# Varying a minibinder against CheD

We begin with an 82-residue helical minibinder set against CheD, a probable chemoreceptor glutamine deamidase from a Burkholderiales bacterium.

Target sequence: MEPGSWYFGDGSARLRTLLGSCVAITVWHPEFRFAGMCHYLLPSRRRHARDILDGRYADEAILLLAAQARQRGKHLRDCEVKVFGGGLMFGTILGPKEETIGIKNAAAAKRLLLQHGVLPKCSDLGGHGFRAIVFDPRSGDVWVRRGAELNAAAIAQSHPGANACLGE

Starting binder: MKKEIKKFLSKLDRKEVIKVKKVLIKKLSKEKSDLSRAVANHLQSILLEVEQGNKVNLKKIKFAVFAGMLEAFAQSVMREVQ

Predicted structure:
Amino acid sequence: MEPGSWYFGDGSARLRTLLGSCVAITVWHPEFRFAGMCHYLLPSRRRHARDILDGRYADEAILLLAAQARQRGKHLRDCEVKVFGGGLMFGTILGPKEETIGIKNAAAAKRLLLQHGVLPKCSDLGGHGFRAIVFDPRSGDVWVRRGAELNAAAIAQSHPGANACLGE
Amino acid sequence: MKKEIKKFLSKLDRKEVIKVKKVLIKKLSKEKSDLSRAVANHLQSILLEVEQGNKVNLKKIKFAVFAGMLEAFAQSVMREVQ
Repeated sequence: MEPGSWYFGDGSARLRTLLGSCVAITVWHPEFRFAGMCHYLLPSRRRHARDILDGRYADEAILLLAAQARQRGKHLRDCEVKVFGGGLMFGTILGPKEETIGIKNAAAAKRLLLQHGVLPKCSDLGGHGFRAIVFDPRSGDVWVRRGAELNAAAIAQSHPGANACLGE
Repeated sequence: MKKEIKKFLSKLDRKEVIKVKKVLIKKLSKEKSDLSRAVANHLQSILLEVEQGNKVNLKKIKFAVFAGMLEAFAQSVMREVQ
């Protein structure tokens, strides 16, 4: 899935996304056999009530998922919900006070889901580095692989004969 | 390479750095590397912050672009090694 995209339906195809500072939310209902997923980049934006909802923003993405669950007769609190992401991509170099996007996205997920009466079944938020996730809409399962962040020390040390230097 | 990238970025104003960032997002999003794609997604979030009128420090923007350019270079080299 691309950043800002979202899915909701009865399909069986696995959904994949990469999360640095972004957050993904998965929704699954075992009895009604539907599933949803979003990938948002920021908590919110200024918008008019007439604006089309945009999955790039946490508040709008959650509203989109909630509306889809409602069309199927369910509230998000009736579903199995999981959340992932909100990592620091430059945290080793900049520190959490300087890199705030991931922290804000993770906090937005917690706050907005609670407003919908949702306590996630599991969450994997914050920390350093990226996450690669695979969501299986048939089972509700999510597989997570943790990856590195950019390491400024390693980047700063790529002088001749060092680490990622070419051919030595 | 680091010195050349730093020298290049030191000459750019805010508008020029943003143009470079947009190009870099496109390049990194097309890489096979998960790290490159995750960095591209993070750069997109920074770009959205700027577009919202949020005050984003130019030094932070330049650092993000610098790091992204080094990642793109490393991926280019890895392709030649393979």

Nothing here was made or tested, so every structure and binding effect is a prediction.

The binder lays its third helix across the target. At one end, its Asp34 forms a salt bridge with target Arg145, while its Leu35 and Ala38 rest on target Phe130. Midway, binder His42 hydrogen-bonds to target Ser21, and farther along, binder Leu48 meets target Leu41 and Leu42. The fourth helix covers a greasy patch around target Phe90.

Each variant is compared with the baseline, the best design so far.

## N41T

Q: Binder Asn41, in helix 3, touches target Pro3 and hydrogen-bonds to the backbone of target Leu18. After N41T, is the binder predicted to bind more or less avidly?

A: Apparently neither. Threonine keeps the Pro3 contact but loses the hydrogen bond, which suggests that this bond contributes little.

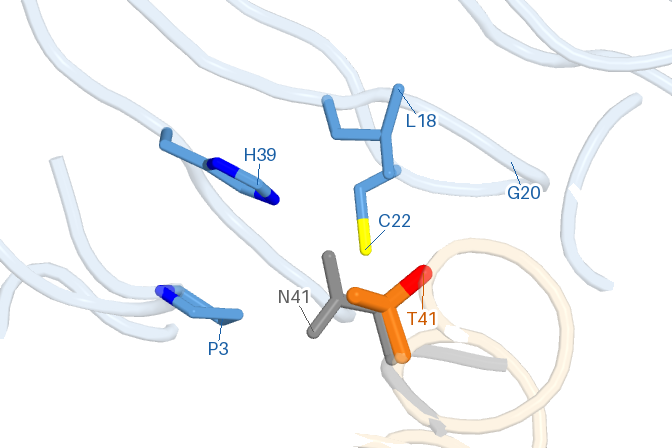
N41T near target Pro3 and Leu18, with the old side chain gray, the new one orange and target residues blue. In every panel, a dashed line is a polar contact in that particular model; some don't hold up in repeat predictions, and the text doesn't count them.

## K2E

Q: Binder Lys2, in helix 1, has no lasting contact with the target. If we dropped K2E from the panel, would we miss a better binder?

A: No, predicted binding is about the same. Glutamate only grazes target Ser158, so the reversed charge probably has little to act on.

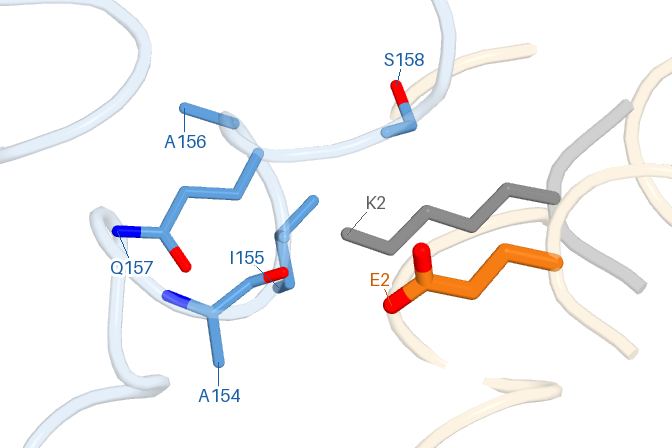
K2E near target Gln157 and Ser158.

## A38E/K60F/L70F

Q: Binder Ala38 rests on target Phe130. In helix 4, binder Lys60 brushes target Glu98, and Leu70 meets target Ile155. Does A38E/K60F/L70F enhance binding?

A: No, predicted binding is greatly diminished, and the binder finds no reliable placement. Forcing a larger, charged group against Phe130 could be costly, but either new phenylalanine might also be responsible.

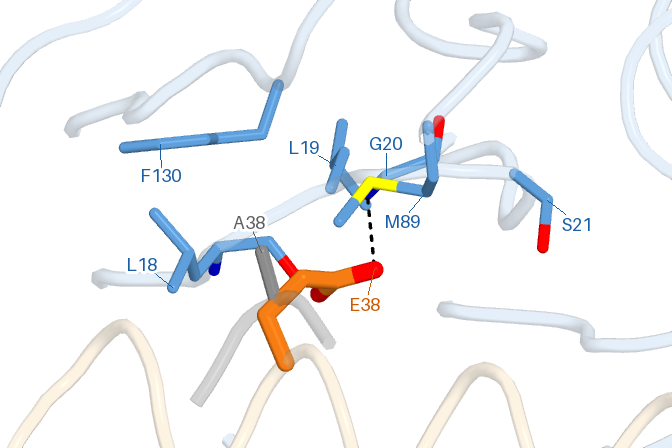
A38E near target Leu18, Met89 and Phe130.

## H42M

Q: Binder His42 hydrogen-bonds to target Ser21 and nestles among target Met89, Phe90, Glu99 and Ile101. A basic question: what does H42M do to affinity?

A: It reduces predicted affinity. Methionine still touches Ser21, Phe90 and Glu99, but loses the hydrogen bond and the contacts with Met89 and Ile101. This partly polar pocket seems to need more than a greasy filler.

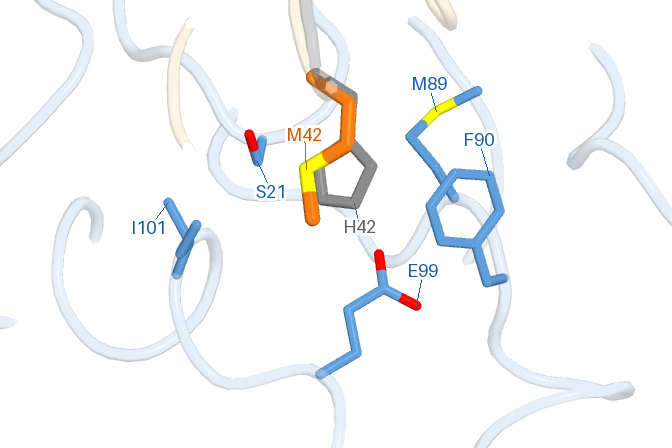
H42M among target Ser21, Met89, Phe90, Glu99 and Ile101.

## K60R

Q: Binder Lys60 just reaches target Glu98. Tighter or looser binding after K60R?

A: Neither, really, in the model. Arginine keeps the charge and only skims target Glu98, Glu99 and Ile101. Binder His42 gains a hydrogen bond to Glu99, without evident benefit.

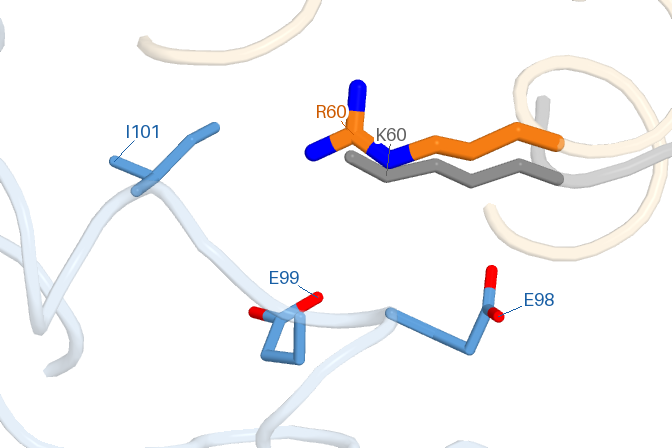
K60R near target Glu98, Glu99 and Ile101.

## F63R

Q: Binder Phe63, in helix 4, lies against target Phe90, Ile93 and Leu94. Does F63R hurt binding?

A: No, it is predicted to help, and this variant becomes the baseline. Arginine gives up Phe90 and Ile93 but stays against Leu94 and hydrogen-bonds to its backbone. Meanwhile, binder Leu43 meets Phe90, and binder His42 bonds to target Glu99.

Arginine plausibly suits the rim of this greasy patch because its hydrocarbon stem can pack while its charged tip finds polar partners, with acidic target Glu98 nearby.

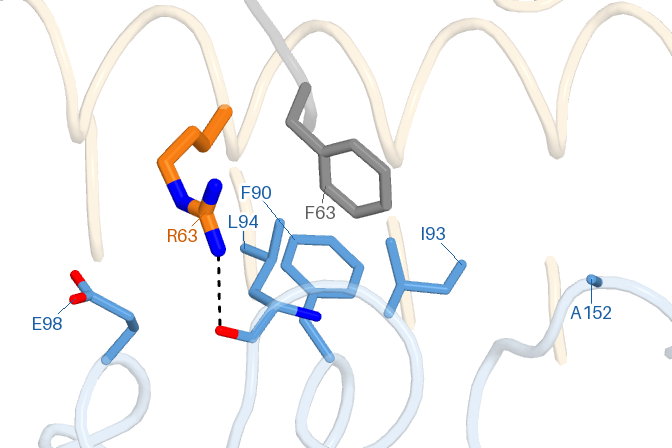
F63R near target Phe90, Ile93, Leu94 and Glu98.

## R37M/N41F/E49D

Q: Along helix 3, binder Arg37 leans on target Leu18, Asn41 contacts target Pro3 and Leu18, and Glu49 lies on target Leu42 and Ile101. After R37M/N41F/E49D, is binding more or less avid?

A: Far less avid, the prediction says, and no dependable arrangement emerges. Phenylalanine might crowd the Leu18 region, or the shorter aspartate might bring charge too near greasy residues, but we cannot separate the three changes.

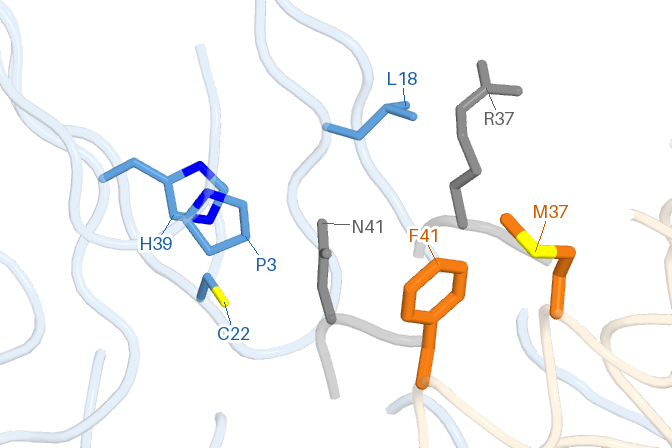
N41F and R37M near target Pro3 and Leu18, with the variant laid onto the earlier design's pose.

## E49Q/Q52D/V77R

Q: Binder Glu49 lies on target Leu42 and Ile101, Gln52 touches target Arg45 and Tyr57, and Val77, in helix 4, has no regular partner. Would dropping E49Q/Q52D/V77R mean missing a better binder?

A: Yes, it is predicted to bind better, and it becomes the baseline, with F63R retained. Gln49 keeps the same packing without a charge, which may suit those greasy neighbors. Asp52 leaves Arg45 but gains a hydrogen bond to Tyr57, while Arg77 makes no lasting contact. No single change can claim the credit.

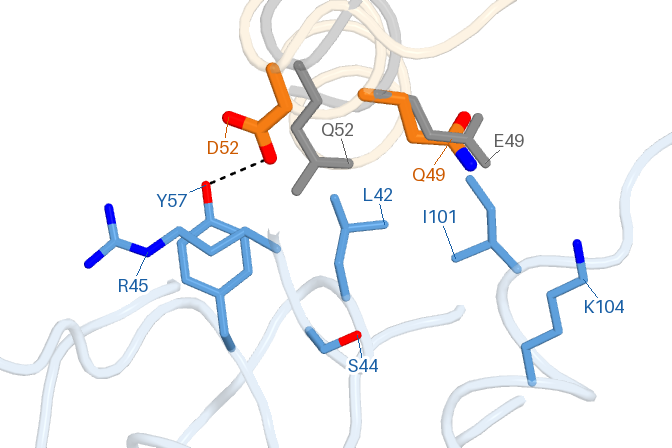
Q52D and E49Q near target Leu42, Arg45, Tyr57 and Ile101.

## Q49I/D52F/R63I

Q: Binder Gln49 rests on target Leu42 and Ile101, and Asp52 bonds to target Tyr57. Binder Arg63 bonds to the backbone of target Leu94 and, in this baseline, forms a salt bridge with target Glu98. Is binding enhanced by Q49I/D52F/R63I?

A: No, predicted binding falls sharply. The three hydrophobic replacements still pack, but both hydrogen bonds and the salt bridge vanish, and binder Leu48 loses touch with Tyr57. Greasy contact seems a poor substitute for these polar links.

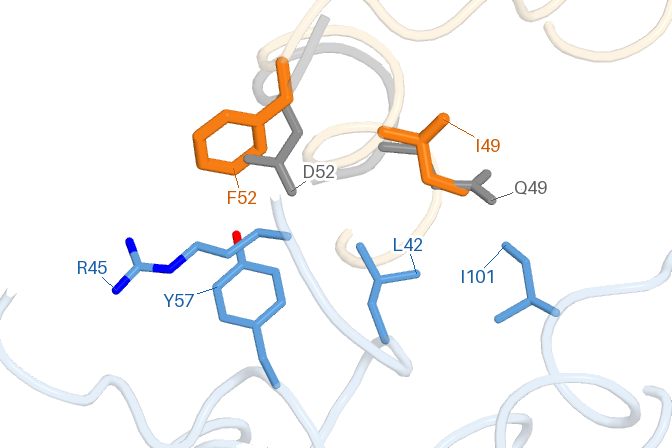
D52F and Q49I near target Leu42, Tyr57 and Ile101.

## M1P/S45A/E80A

Q: Binder Ser45, in helix 3, touches target Leu41 and Ile101 and hydrogen-bonds to the Leu41 backbone. Binder Met1 and Glu80, near the chain ends, have no steady partners. What does M1P/S45A/E80A do to affinity?

A: It leaves predicted affinity about where it was. Ala45 preserves the packing without the hydrogen bond, and the other two remain uninvolved. A small side chain may be enough at position 45.

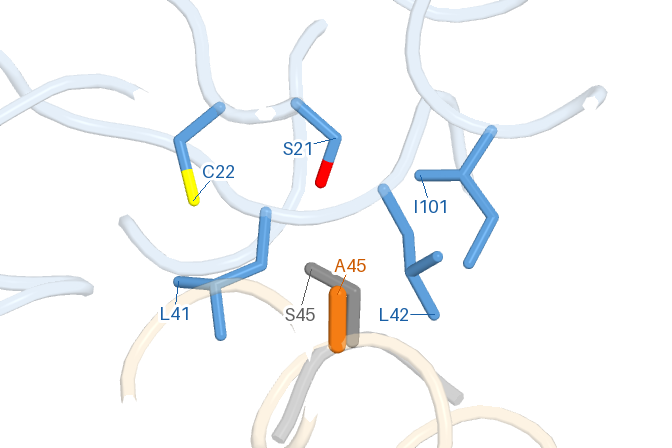
S45A near target Leu41, Leu42 and Ile101.

## I46A/K60N/R77K

Q: Binder Ile46, in helix 3, grazes target Ile101, Lys60 grazes target Glu98, and Arg77 has no steady partner. Tighter or looser after I46A/K60N/R77K?

A: Looser, by prediction. The changed positions' own contacts stay much the same and do not explain this. Binder His42 loses its hydrogen bond to target Glu99, though gaining that bond with K60R brought no clear advantage.

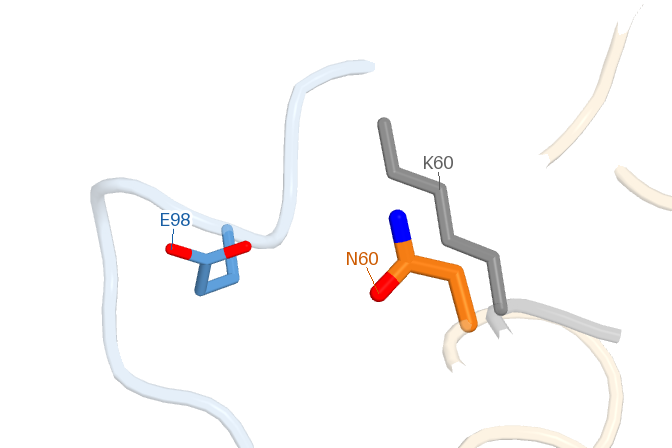
K60N near target Glu98.

## H42Y

Q: Binder His42 now hydrogen-bonds to both target Ser21 and Glu99, amid target Met89, Phe90 and Ile101. Does H42Y hurt binding?

A: Yes, it hurts predicted binding. Tyrosine reaches target Leu94 but loses both hydrogen bonds and its contacts with Ser21 and Met89. Binder Leu43 and Leu48 each lose a contact too. Since methionine also forfeited the Ser21 bond, histidine's compact, polar ring is probably what fits.

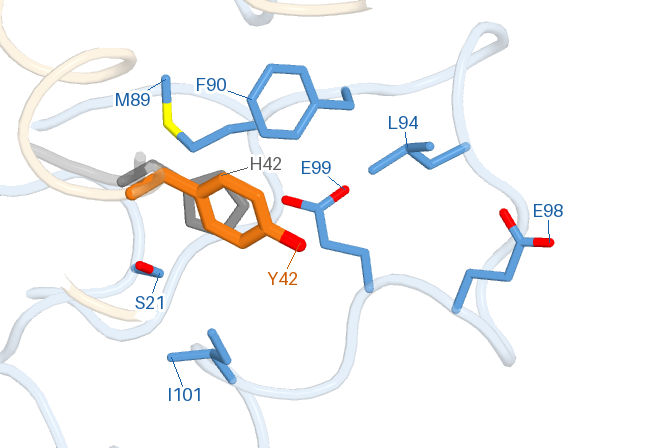
H42Y among target Ser21, Met89, Phe90, Leu94 and Glu99.

## N41F/L48D/D52E

Q: Binder Asn41 bonds to the backbone of target Leu18, Leu48 sits against target Leu41, Leu42, Arg56 and Tyr57, and Asp52 bonds to Tyr57. After N41F/L48D/D52E, is binding more or less avid?

A: Much less avid, in the model. Phe41 touches target Pro3 and Leu18 without a hydrogen bond, and Glu52 keeps the Tyr57 bond. Asp48 trades all of leucine's packing for a salt bridge with Arg56, likely a poor bargain. Still, both variants containing N41F fare badly, so it is also suspect.

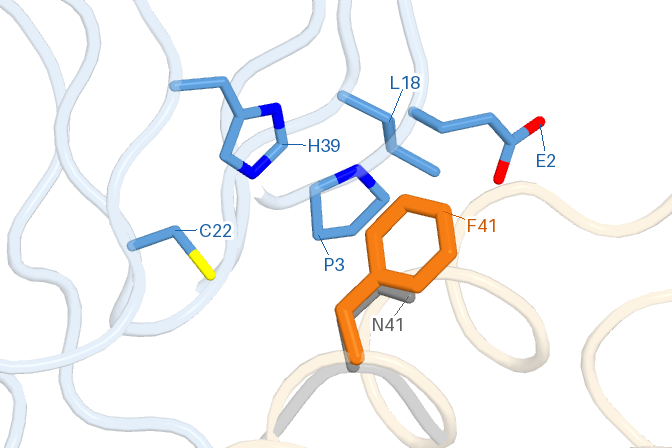
N41F near target Pro3 and Leu18.

## M1P

Q: Binder Met1, at the start of the chain, holds no contact with the target. Would dropping the lone M1P variant cost us a better binder?

A: No, it is expected to bind about the same. Proline also stays clear of the target, as it did alongside S45A/E80A.

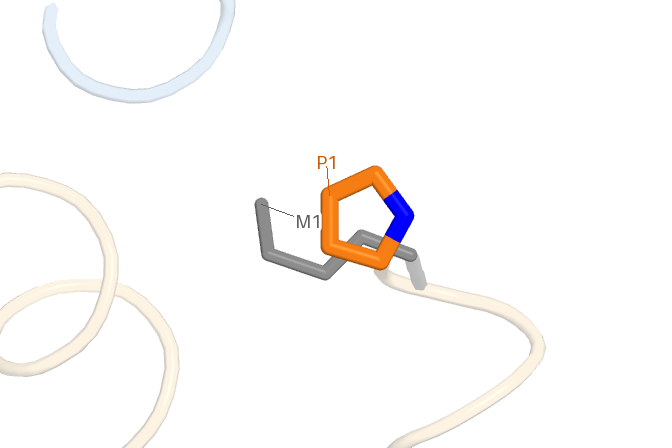
M1P, with no target residue close enough to draw.

## M78K

Q: Binder Met78, late in helix 4, has no consistent target partner. Is binding enhanced by M78K?

A: No, predicted binding is essentially unaltered. Lysine finds no partner either, and its charge can presumably stay in water.

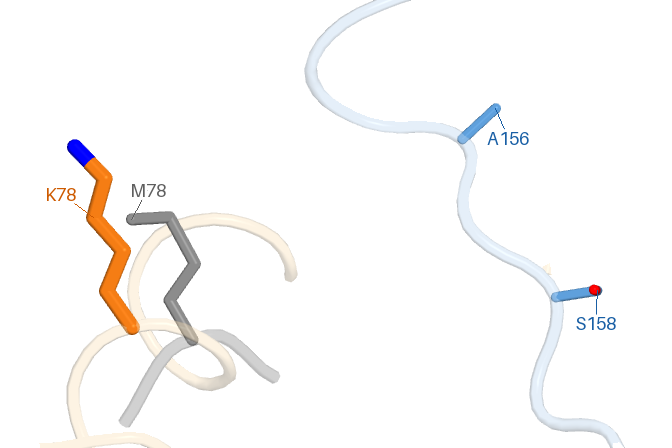
M78K near target Ala156 and Ser158.

## K2Q

Q: In this baseline, binder Lys2 just brushes target Ala152. What does K2Q do to affinity?

A: It leaves predicted affinity alone. Glutamine loses that faint contact. Positive, negative and neutral side chains all seem acceptable here.

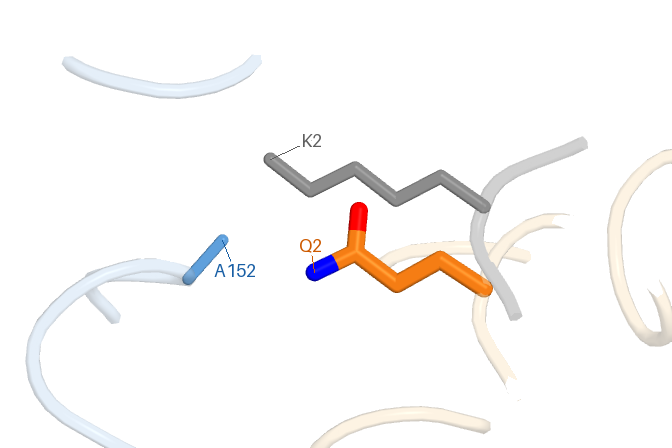
K2Q near target Ala152.

## What the target wants

The best design carries E49Q/Q52D/F63R/V77R. It is predicted to bind better than the starting design, and its interface is modelled with confidence.

Final binder: MKKEIKKFLSKLDRKEVIKVKKVLIKKLSKEKSDLSRAVANHLQSILLQVEDGNKVNLKKIKRAVFAGMLEAFAQSRMREVQ

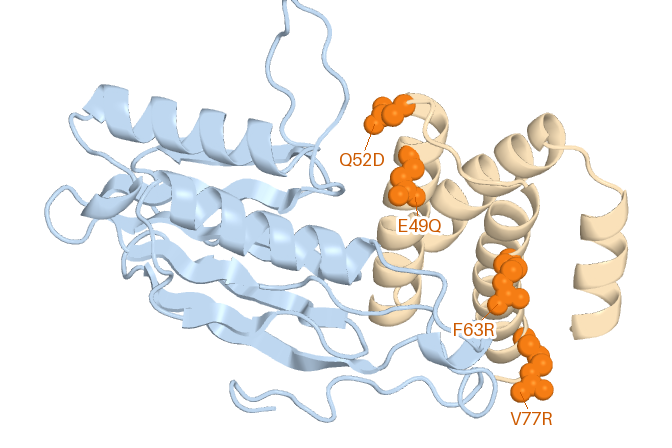
The final complex, with the target pale blue, the binder pale orange and side chains that differ from the start as orange spheres.

The predictions favor histidine at binder position 42, bonding to target Ser21 and Glu99, and arginine at 63, reaching target Leu94 and Glu98. Single changes support both choices.

With evidence only from combined changes, they favor a small residue at binder position 38 against target Phe130, leucine at 48 against target Leu41 and Leu42, neutral glutamine at 49, and aspartate at 52 bonding to target Tyr57. Binder Asp34 and Leu35 hold the other end of helix 3 but were never varied.

Modest side chains seem sufficient at binder positions 41 and 45, even without their hydrogen bonds, and the chain ends tolerate change. The predictions argue against methionine or tyrosine at 42 and, less certainly, against bulk at 41, negative charge at 38 or 48, and turning 49, 52 and 63 hydrophobic together.